Biochemist: The target is a MarR family transcriptional regulator from Paucilactobacillus nenjiangensis: MKKGNQIQTQLEILKATDVETHLLAVIGRTPTVSIHLQALIDEISVNDIHVIRAIGQLDKPKIGEVVAEIELTQGAVSKIIKRLERFSLIEKYHLANNKKDTYLQLTDDGREVFELHQEYHQKLHQKLNQLADKYSSAEQAIILQFLTEYNQIHGE

The starting design is a 72-residue minibinder: SRELRRLERLRDGYKAKGDAVYAQLERGADAYLAAIDDPEDPAVVEFKRLAREYREFVSRVGEHESQIRALQ

Co-folded model of the target and the binder:
Amino acid sequence: MKKGNQIQTQLEILKATDVETHLLAVIGRTPTVSIHLQALIDEISVNDIHVIRAIGQLDKPKIGEVVAEIELTQGAVSKIIKRLERFSLIEKYHLANNKKDTYLQLTDDGREVFELHQEYHQKLHQKLNQLADKYSSAEQAIILQFLTEYNQIHGE
Amino acid sequence: SRELRRLERLRDGYKAKGDAVYAQLERGADAYLAAIDDPEDPAVVEFKRLAREYREFVSRVGEHESQIRALQ
């Protein structure tokens, strides 16, 4: 069996993997997660996670800043924001002297999602570093070169 | 105002219903988590049923809170 076939099989597995879907499953199984989140987890989508992450990272952004951060349409982002507000994962507010701009912040439950997301990704990054450490610097360079060239096959 | 009082009463009513369902979810949470890999387990089925009710009441509270905020 040629090595290229085994590599292709692994690349197809990687392409099918959705990290945020795995995070949602982890949240739903975690006993310390609030009852509110446990009851909501089946209704939270990957795009909801992306919006929550953007709000948490930008720290009290305007709606327009969230739209600019995410590769979704303004209409799609607006619908997600309305849904997250309805589920008490975010709050809208205005500054006293600025009724034009709507600002966003995470509720306690929204922040729990954000922090679990950050923690999950930090653990994945640490595991990747540990995996890479099994290989010499020269071997890591070959792996990096292969992945870089693979990404360029489709014009990336 | 009269409309504000009406919306506050609706919001409070749904909040109370949501809190009652939350208490049921809380009581069932350990059994649910213990059986979570079996979607047909009665504890899982009941938790999911209550979760759907809870989500509806939370959604209603949020809707009316938005309407209340718009009047102020």
């Amino acid at each position: 069996m040629k090595k290229g076939n085994q590599i292709q099989t692994q690349l197809e597995i990687l392409k099918a993997t959705d990290v945020e879907t795995h995070l949602l499953a982890v949240i739903g199984r975690t006993p310390t997660v609030s009852i509110h989140l446990q009851a909501l987890i089946d209704e939270i989508s990957v795009n909801d996670i992306h919006v929550i992450r953007a709000i948490g990272q930008l720290d009290k952004p305007k709606i327009g800043e969230v739209v600019a951060e995410i590769e979704l349409t303004q209409g799609a982002v607006s619908k997600i924001i309305k849904r997250l507000e309805r589920f008490s994962l975010i709050e809208k507010y205005h500054l006293a002297n600025n009724k034009k701009d709507t600002y966003l912040q995470l509720t306690d439950d929204g922040r729990e999602v954000f922090e679990l997301h950050q923690e999950y990704h930090q653990k994945l990054h640490q595991k990747l570093n540990q995996l890479a450490d099994k290989y010499s610097s020269a071997e890591q360079a070959i792996i990096l070169q292969f992945l870089t060239e693979y990404n360029q096959i489709h014009g990336e | 105002s009269r409309e504000l009082r009406r919306l506050e009463r609706l919001r409070d009513g749904y909040k109370a219903k949501g809190d009652a369902v939350y208490a049921q979810l809380e009581r069932g949470a350990d059994a649910y988590l213990a059986a979570i890999d079996d979607p047909e387990d009665p504890a899982v089925v009941e938790f999911k049923r209550l979760a759907r009710e809870y989500r509806e009441f939370v959604s209603r509270v949020g809707e009316h809170e938005s309407q209340i905020r718009a009047l102020q």

Where do they meet?

Structural biologist: Binder helix 1 and the following loop cover target R29, P31 and I35. Helix 2 runs along target H36 to E43 and reaches E85 and F87. Every structure and outcome here reflects how a prediction model sees the interface, and none is a laboratory measurement.

Biochemist: Each step mutates the baseline, the best binder so far. What do V45I, E53K and V58L do?

Structural biologist: The design ranks far lower. Positions 45 and 53 have no lasting target contact before or after. V58 rests on target H36 and F87, whereas L58 only grazes them, and binder L33 and R55 lose contacts too. The responsible mutation is unclear.

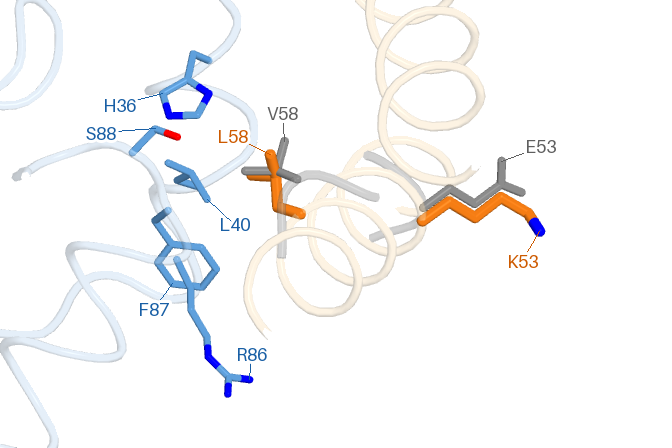
V58L and E53K near target H36, L40, R86 and F87, with old side chains gray, new ones orange and target residues blue. Dashes in these pictures mark polar contacts in a single prediction; a bond that most other predictions lack is treated as absent in the text.

Biochemist: And L25M, E26R and R69K?

Structural biologist: They are computed to be strongly unfavorable. M25 keeps target I35 and adds A39, but R26 slips almost off I35. K69 loses arginine's salt bridge to target E85, suggesting that positive charge alone is insufficient.

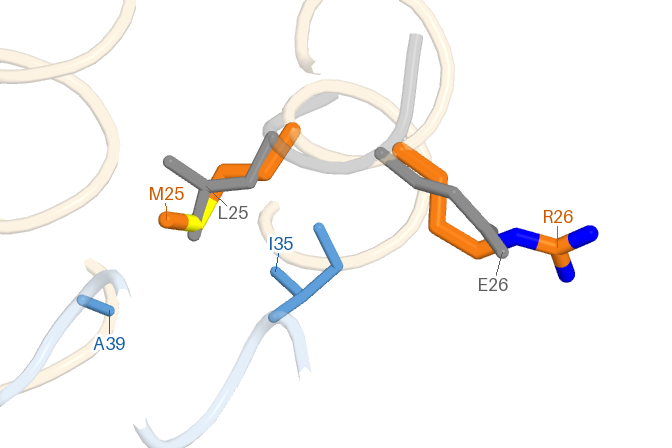
L25M and E26R beside target I35 and A39.

Biochemist: What about L25Y, F47L and R69L?

Structural biologist: Binding is much less likely, by the model, which cannot place the binder reliably. The original residues meet target I35, Q38 and E85, respectively, and leucine cannot form the salt bridge to E85.

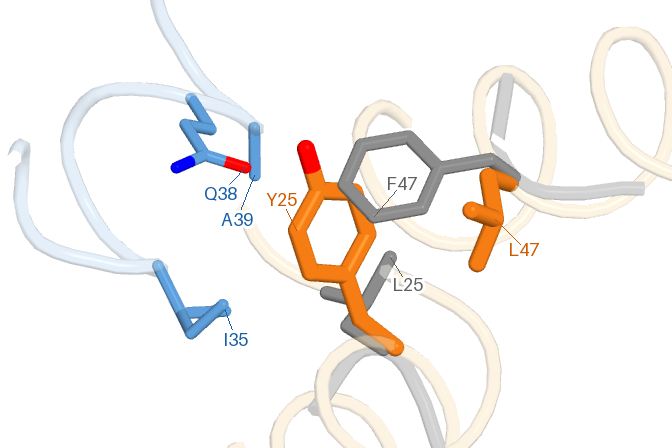
L25Y and F47L, overlaid on the baseline pose, near target I35, Q38 and A39.

Biochemist: How do L33A, I36E and G62D fare?

Structural biologist: They rank lower. A33 gives up leucine's contacts with target R29 and P31, probably because it is too short. E36 still lies against target R29, and D62 gains contact with R86, but binder E26 and V58 lose contacts.

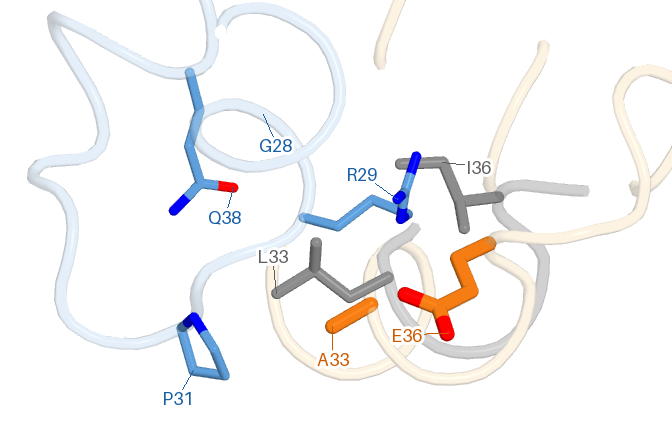
L33A and I36E with target G28, R29, P31 and Q38.

Biochemist: Next are Y54F, R55S and R69F, all in helix 2.

Structural biologist: These are predicted to impair binding severely, leaving no dependable pose. Phenylalanine lacks the hydroxyl of Y54, which hydrogen-bonds to target H36. The other mutations remove the charges that pair with target E43 and E85.

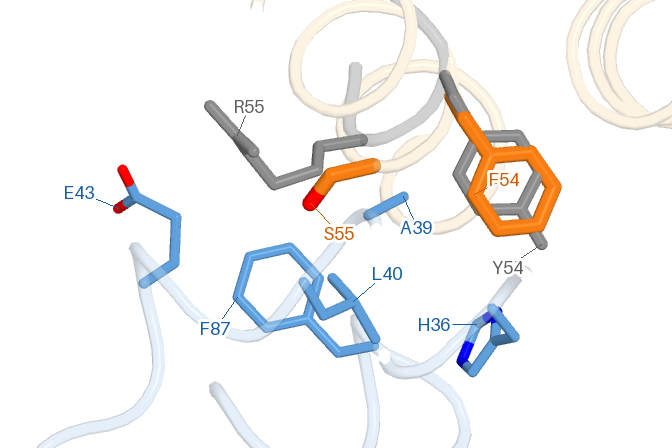
R55S and Y54F on the baseline pose, with target H36, A39, L40, E43 and F87.

Biochemist: What happens with L33I, R55K and R69L?

Structural biologist: The variant ranks far lower. K55 keeps the salt bridge to target E43 but loses arginine's hydrogen bond to the A39 backbone. I33 only brushes target P31 and its neighbors, and L69 loses E85. Any of these could matter.

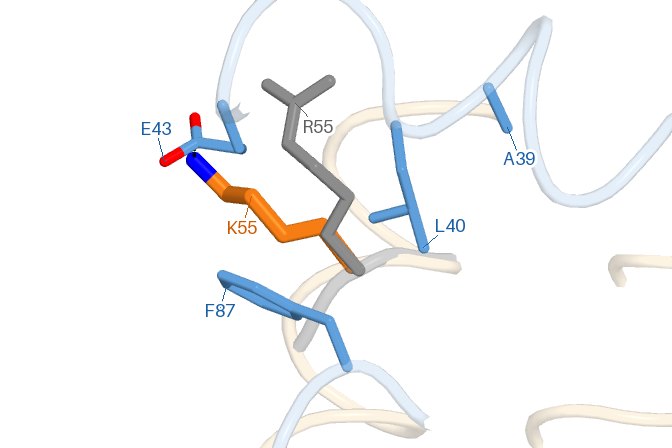
R55K beside target A39, L40, E43 and F87.

Biochemist: And L33H, Y54L and V58L?

Structural biologist: The set is computed to be very unfavorable, and the pose becomes uncertain. Leucine cannot reproduce the ring or hydrogen bond that Y54 offers target H36, though the other mutations may contribute.

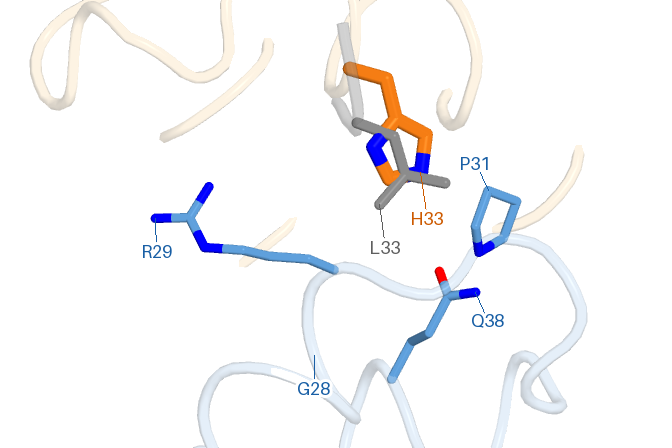
L33H, superposed on the baseline pose, near target G28, R29, P31 and Q38.

Biochemist: How about A51L with Y54S?

Structural biologist: That binder is far less likely to bind, by the model, and has no settled placement. Both original residues lie against target A39. Leucine may crowd that spot, while serine removes the aromatic ring.

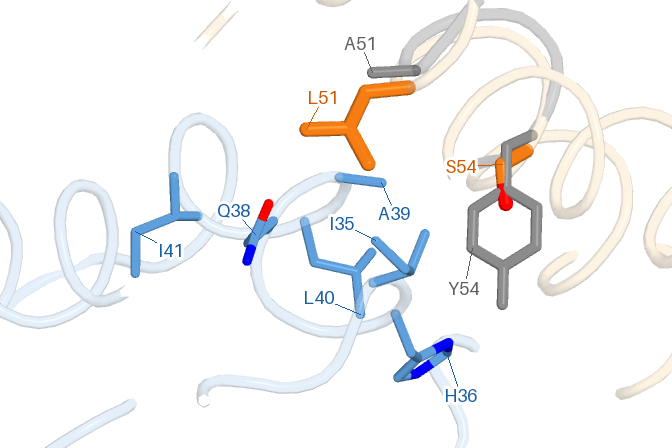
A51L and Y54S on the baseline pose, with target I35, H36 and Q38 through I41.

Biochemist: What do L33Q and H64L do?

Structural biologist: They rank higher and become the baseline. Q33 keeps leucine's contacts with target R29 and P31, and its amide hydrogen-bonds to the target's G28 backbone and to Q38. Position 64 stays clear of the target, so glutamine is the likelier cause, although it isn't tested alone.

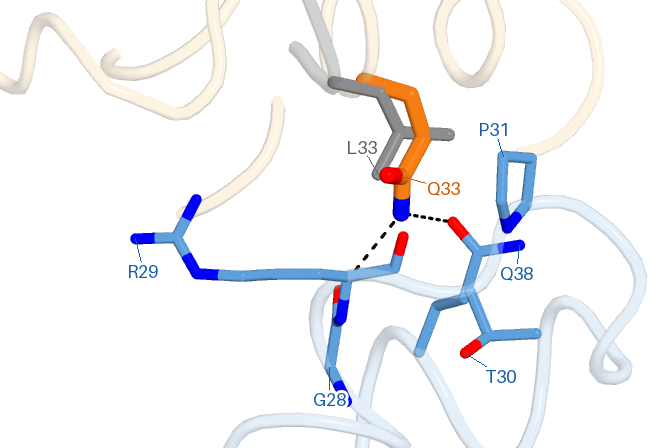
L33Q among target G28, R29, T30, P31 and Q38.

Biochemist: Then A29L, I36F and A51S?

Structural biologist: They are predicted to impair binding sharply. Yet L29 settles against target I35, F36 adds target G28 to its R29 contact, and S51 still meets target A39. The contacts don't explain the drop.

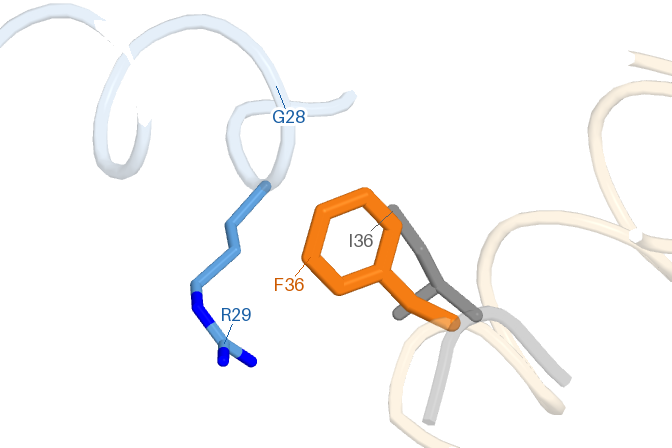
I36F beside target G28 and R29.

Biochemist: And A29D, R55S and R69G?

Structural biologist: These rank far lower, without a trustworthy pose. The arginines that pair with target E43 and E85 are gone, and aspartate puts a charge where alanine skims the nonpolar target I35.

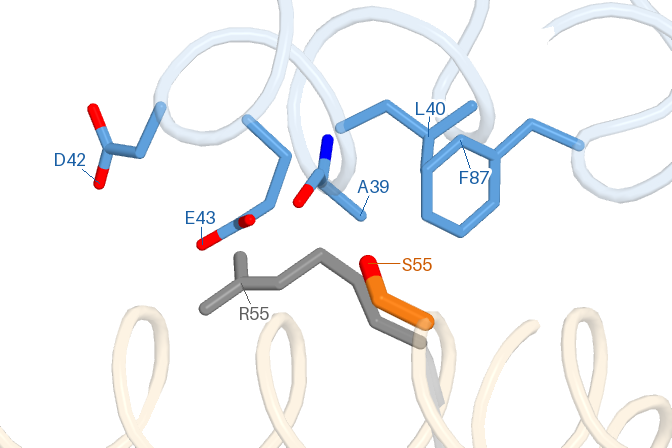
R55S, overlaid on the baseline pose, with target A39, L40, D42, E43 and F87.

Biochemist: What about Q33I with R55Y?

Structural biologist: The pair is computed to be highly unfavorable, and the model cannot settle on a pose. Isoleucine cannot make glutamine's hydrogen bonds to target G28 and Q38, and tyrosine has no positive charge for target E43.

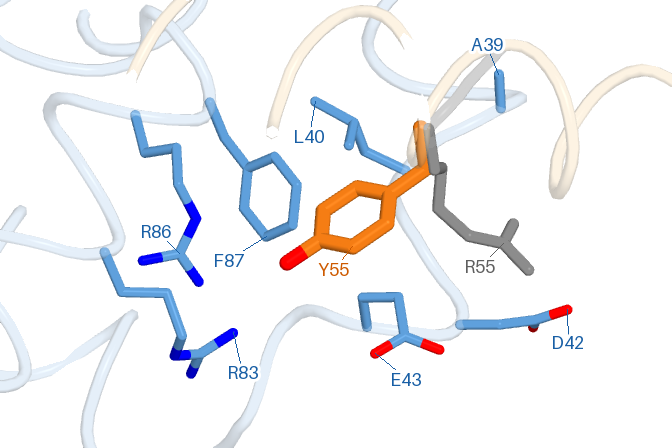
R55Y on the baseline pose, near target A39, L40, D42, E43, R83, R86 and F87.

Biochemist: How do V58L, G62N and E65R fare?

Structural biologist: They are predicted to improve binding and are carried forward. Glycine hardly reaches target R86, whereas N62 hydrogen-bonds to its backbone and to target S88. L58 keeps valine's contacts with target H36 and F87, R65 just grazes S88, and binder R55 shifts toward F87. Asparagine seems the best explanation, but nothing isolates it.

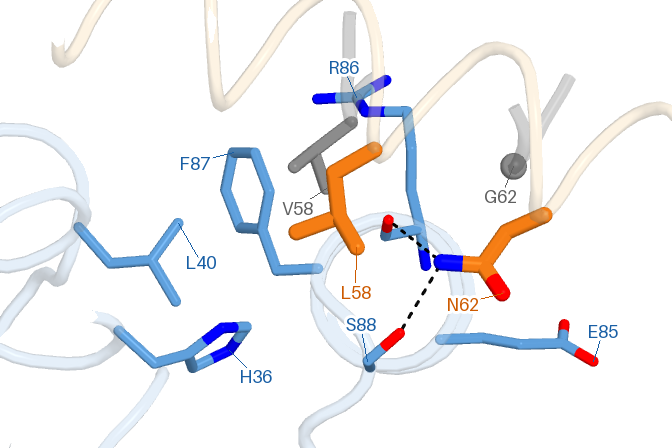
V58L and G62N with target H36, L40 and E85 through S88.

Biochemist: And D30A, Q33F and L58V?

Structural biologist: The ranking is essentially unchanged, so the baseline stays. Position 30 makes no lasting contact, and V58 meets the same target residues as leucine. F33 loses the hydrogen bonds but spreads over target R29, T30, P31 and Q38, so broader packing may compensate.

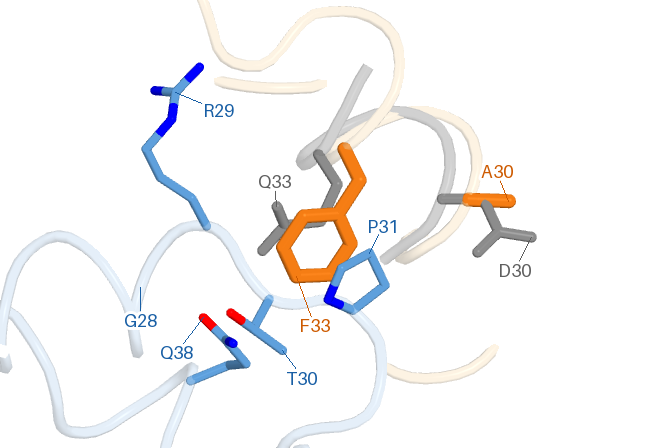
Q33F and D30A near target G28 through P31 and Q38.

Biochemist: What do K48Y, Y54V and R69F do?

Structural biologist: They make binding much less likely, by the model, with no reliable pose. They remove the partners in the salt bridges to target D42 and E85, along with the tyrosine at target H36.

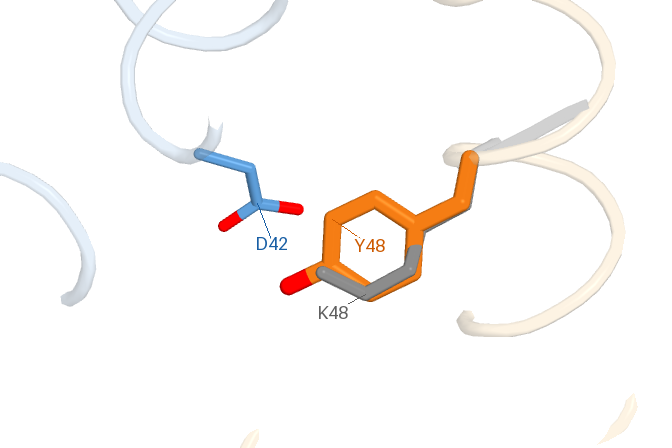
K48Y, superposed on the baseline pose, beside target D42.

Biochemist: How about A51S and Y54V?

Structural biologist: They rank far lower, and the placement is uncertain. A pose survives in the earlier A51S variant, which points toward the loss of tyrosine's ring and hydrogen bond at target H36.

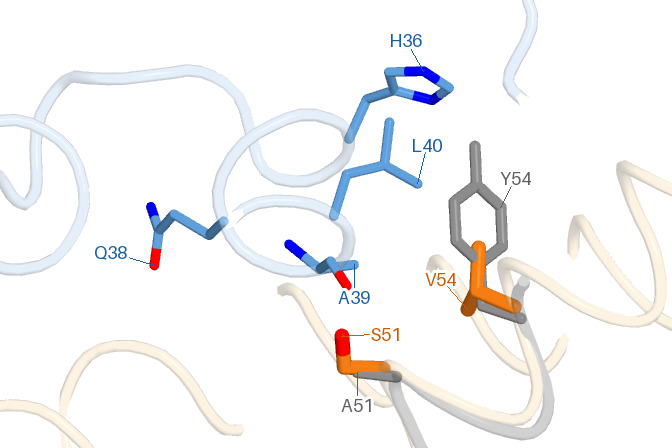
Y54V and A51S on the baseline pose, with target H36, Q38, A39 and L40.

Biochemist: And L25M, A51I and R55M?

Structural biologist: These are predicted to impair binding greatly, again without a credible pose. M25 is compatible with a pose in an earlier step, so suspicion falls on isoleucine crowding target A39 and on M55 lacking a charge for target E43.

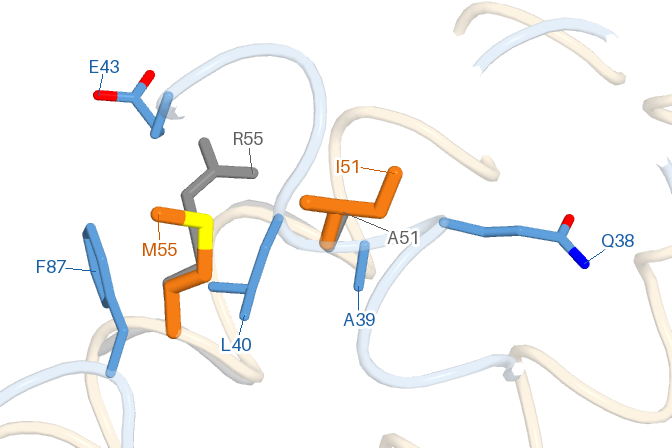
R55M and A51I, overlaid on the baseline pose, with target Q38, A39, L40, E43 and F87.

Biochemist: Which design comes out best?

Structural biologist: The one carrying L33Q, V58L, G62N, H64L and E65R. It ranks far higher than the start, and its interface is confidently predicted: SRELRRLERLRDGYKAKGDAVYAQLERGADAYQAAIDDPEDPAVVEFKRLAREYREFLSRVNELRSQIRALQ

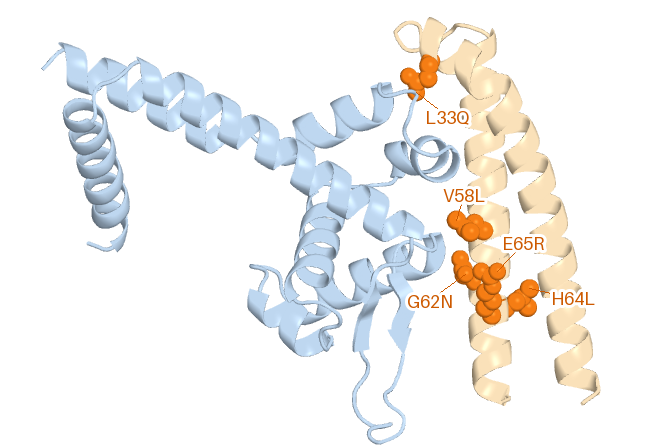
The final complex, with the target pale blue, the binder pale orange and side chains that differ from the start as orange spheres.

Biochemist: So what does this target want from a binder?

Structural biologist: The predictions favor a helix 2 with Y54 against target H36 and A39, a small A51 beside it, and leucine or valine at 58 over target F87. Binder K48, R55 and R69 pair with target D42, E43 and E85, and binder D37 with target R29. Binder Y22, L25 and E26 cover target I35, while binder I36 and F47 rest on target R29 and Q38.

At the edges, they favor amides that reach the target backbone: Q33 at G28, where phenylalanine also seems acceptable, and N62 at R86.

They argue against replacing Y54, R55 or R69, even conservatively, against changing A51, and against alanine or isoleucine at 33. Since every step combines mutations, each of these preferences is an inference.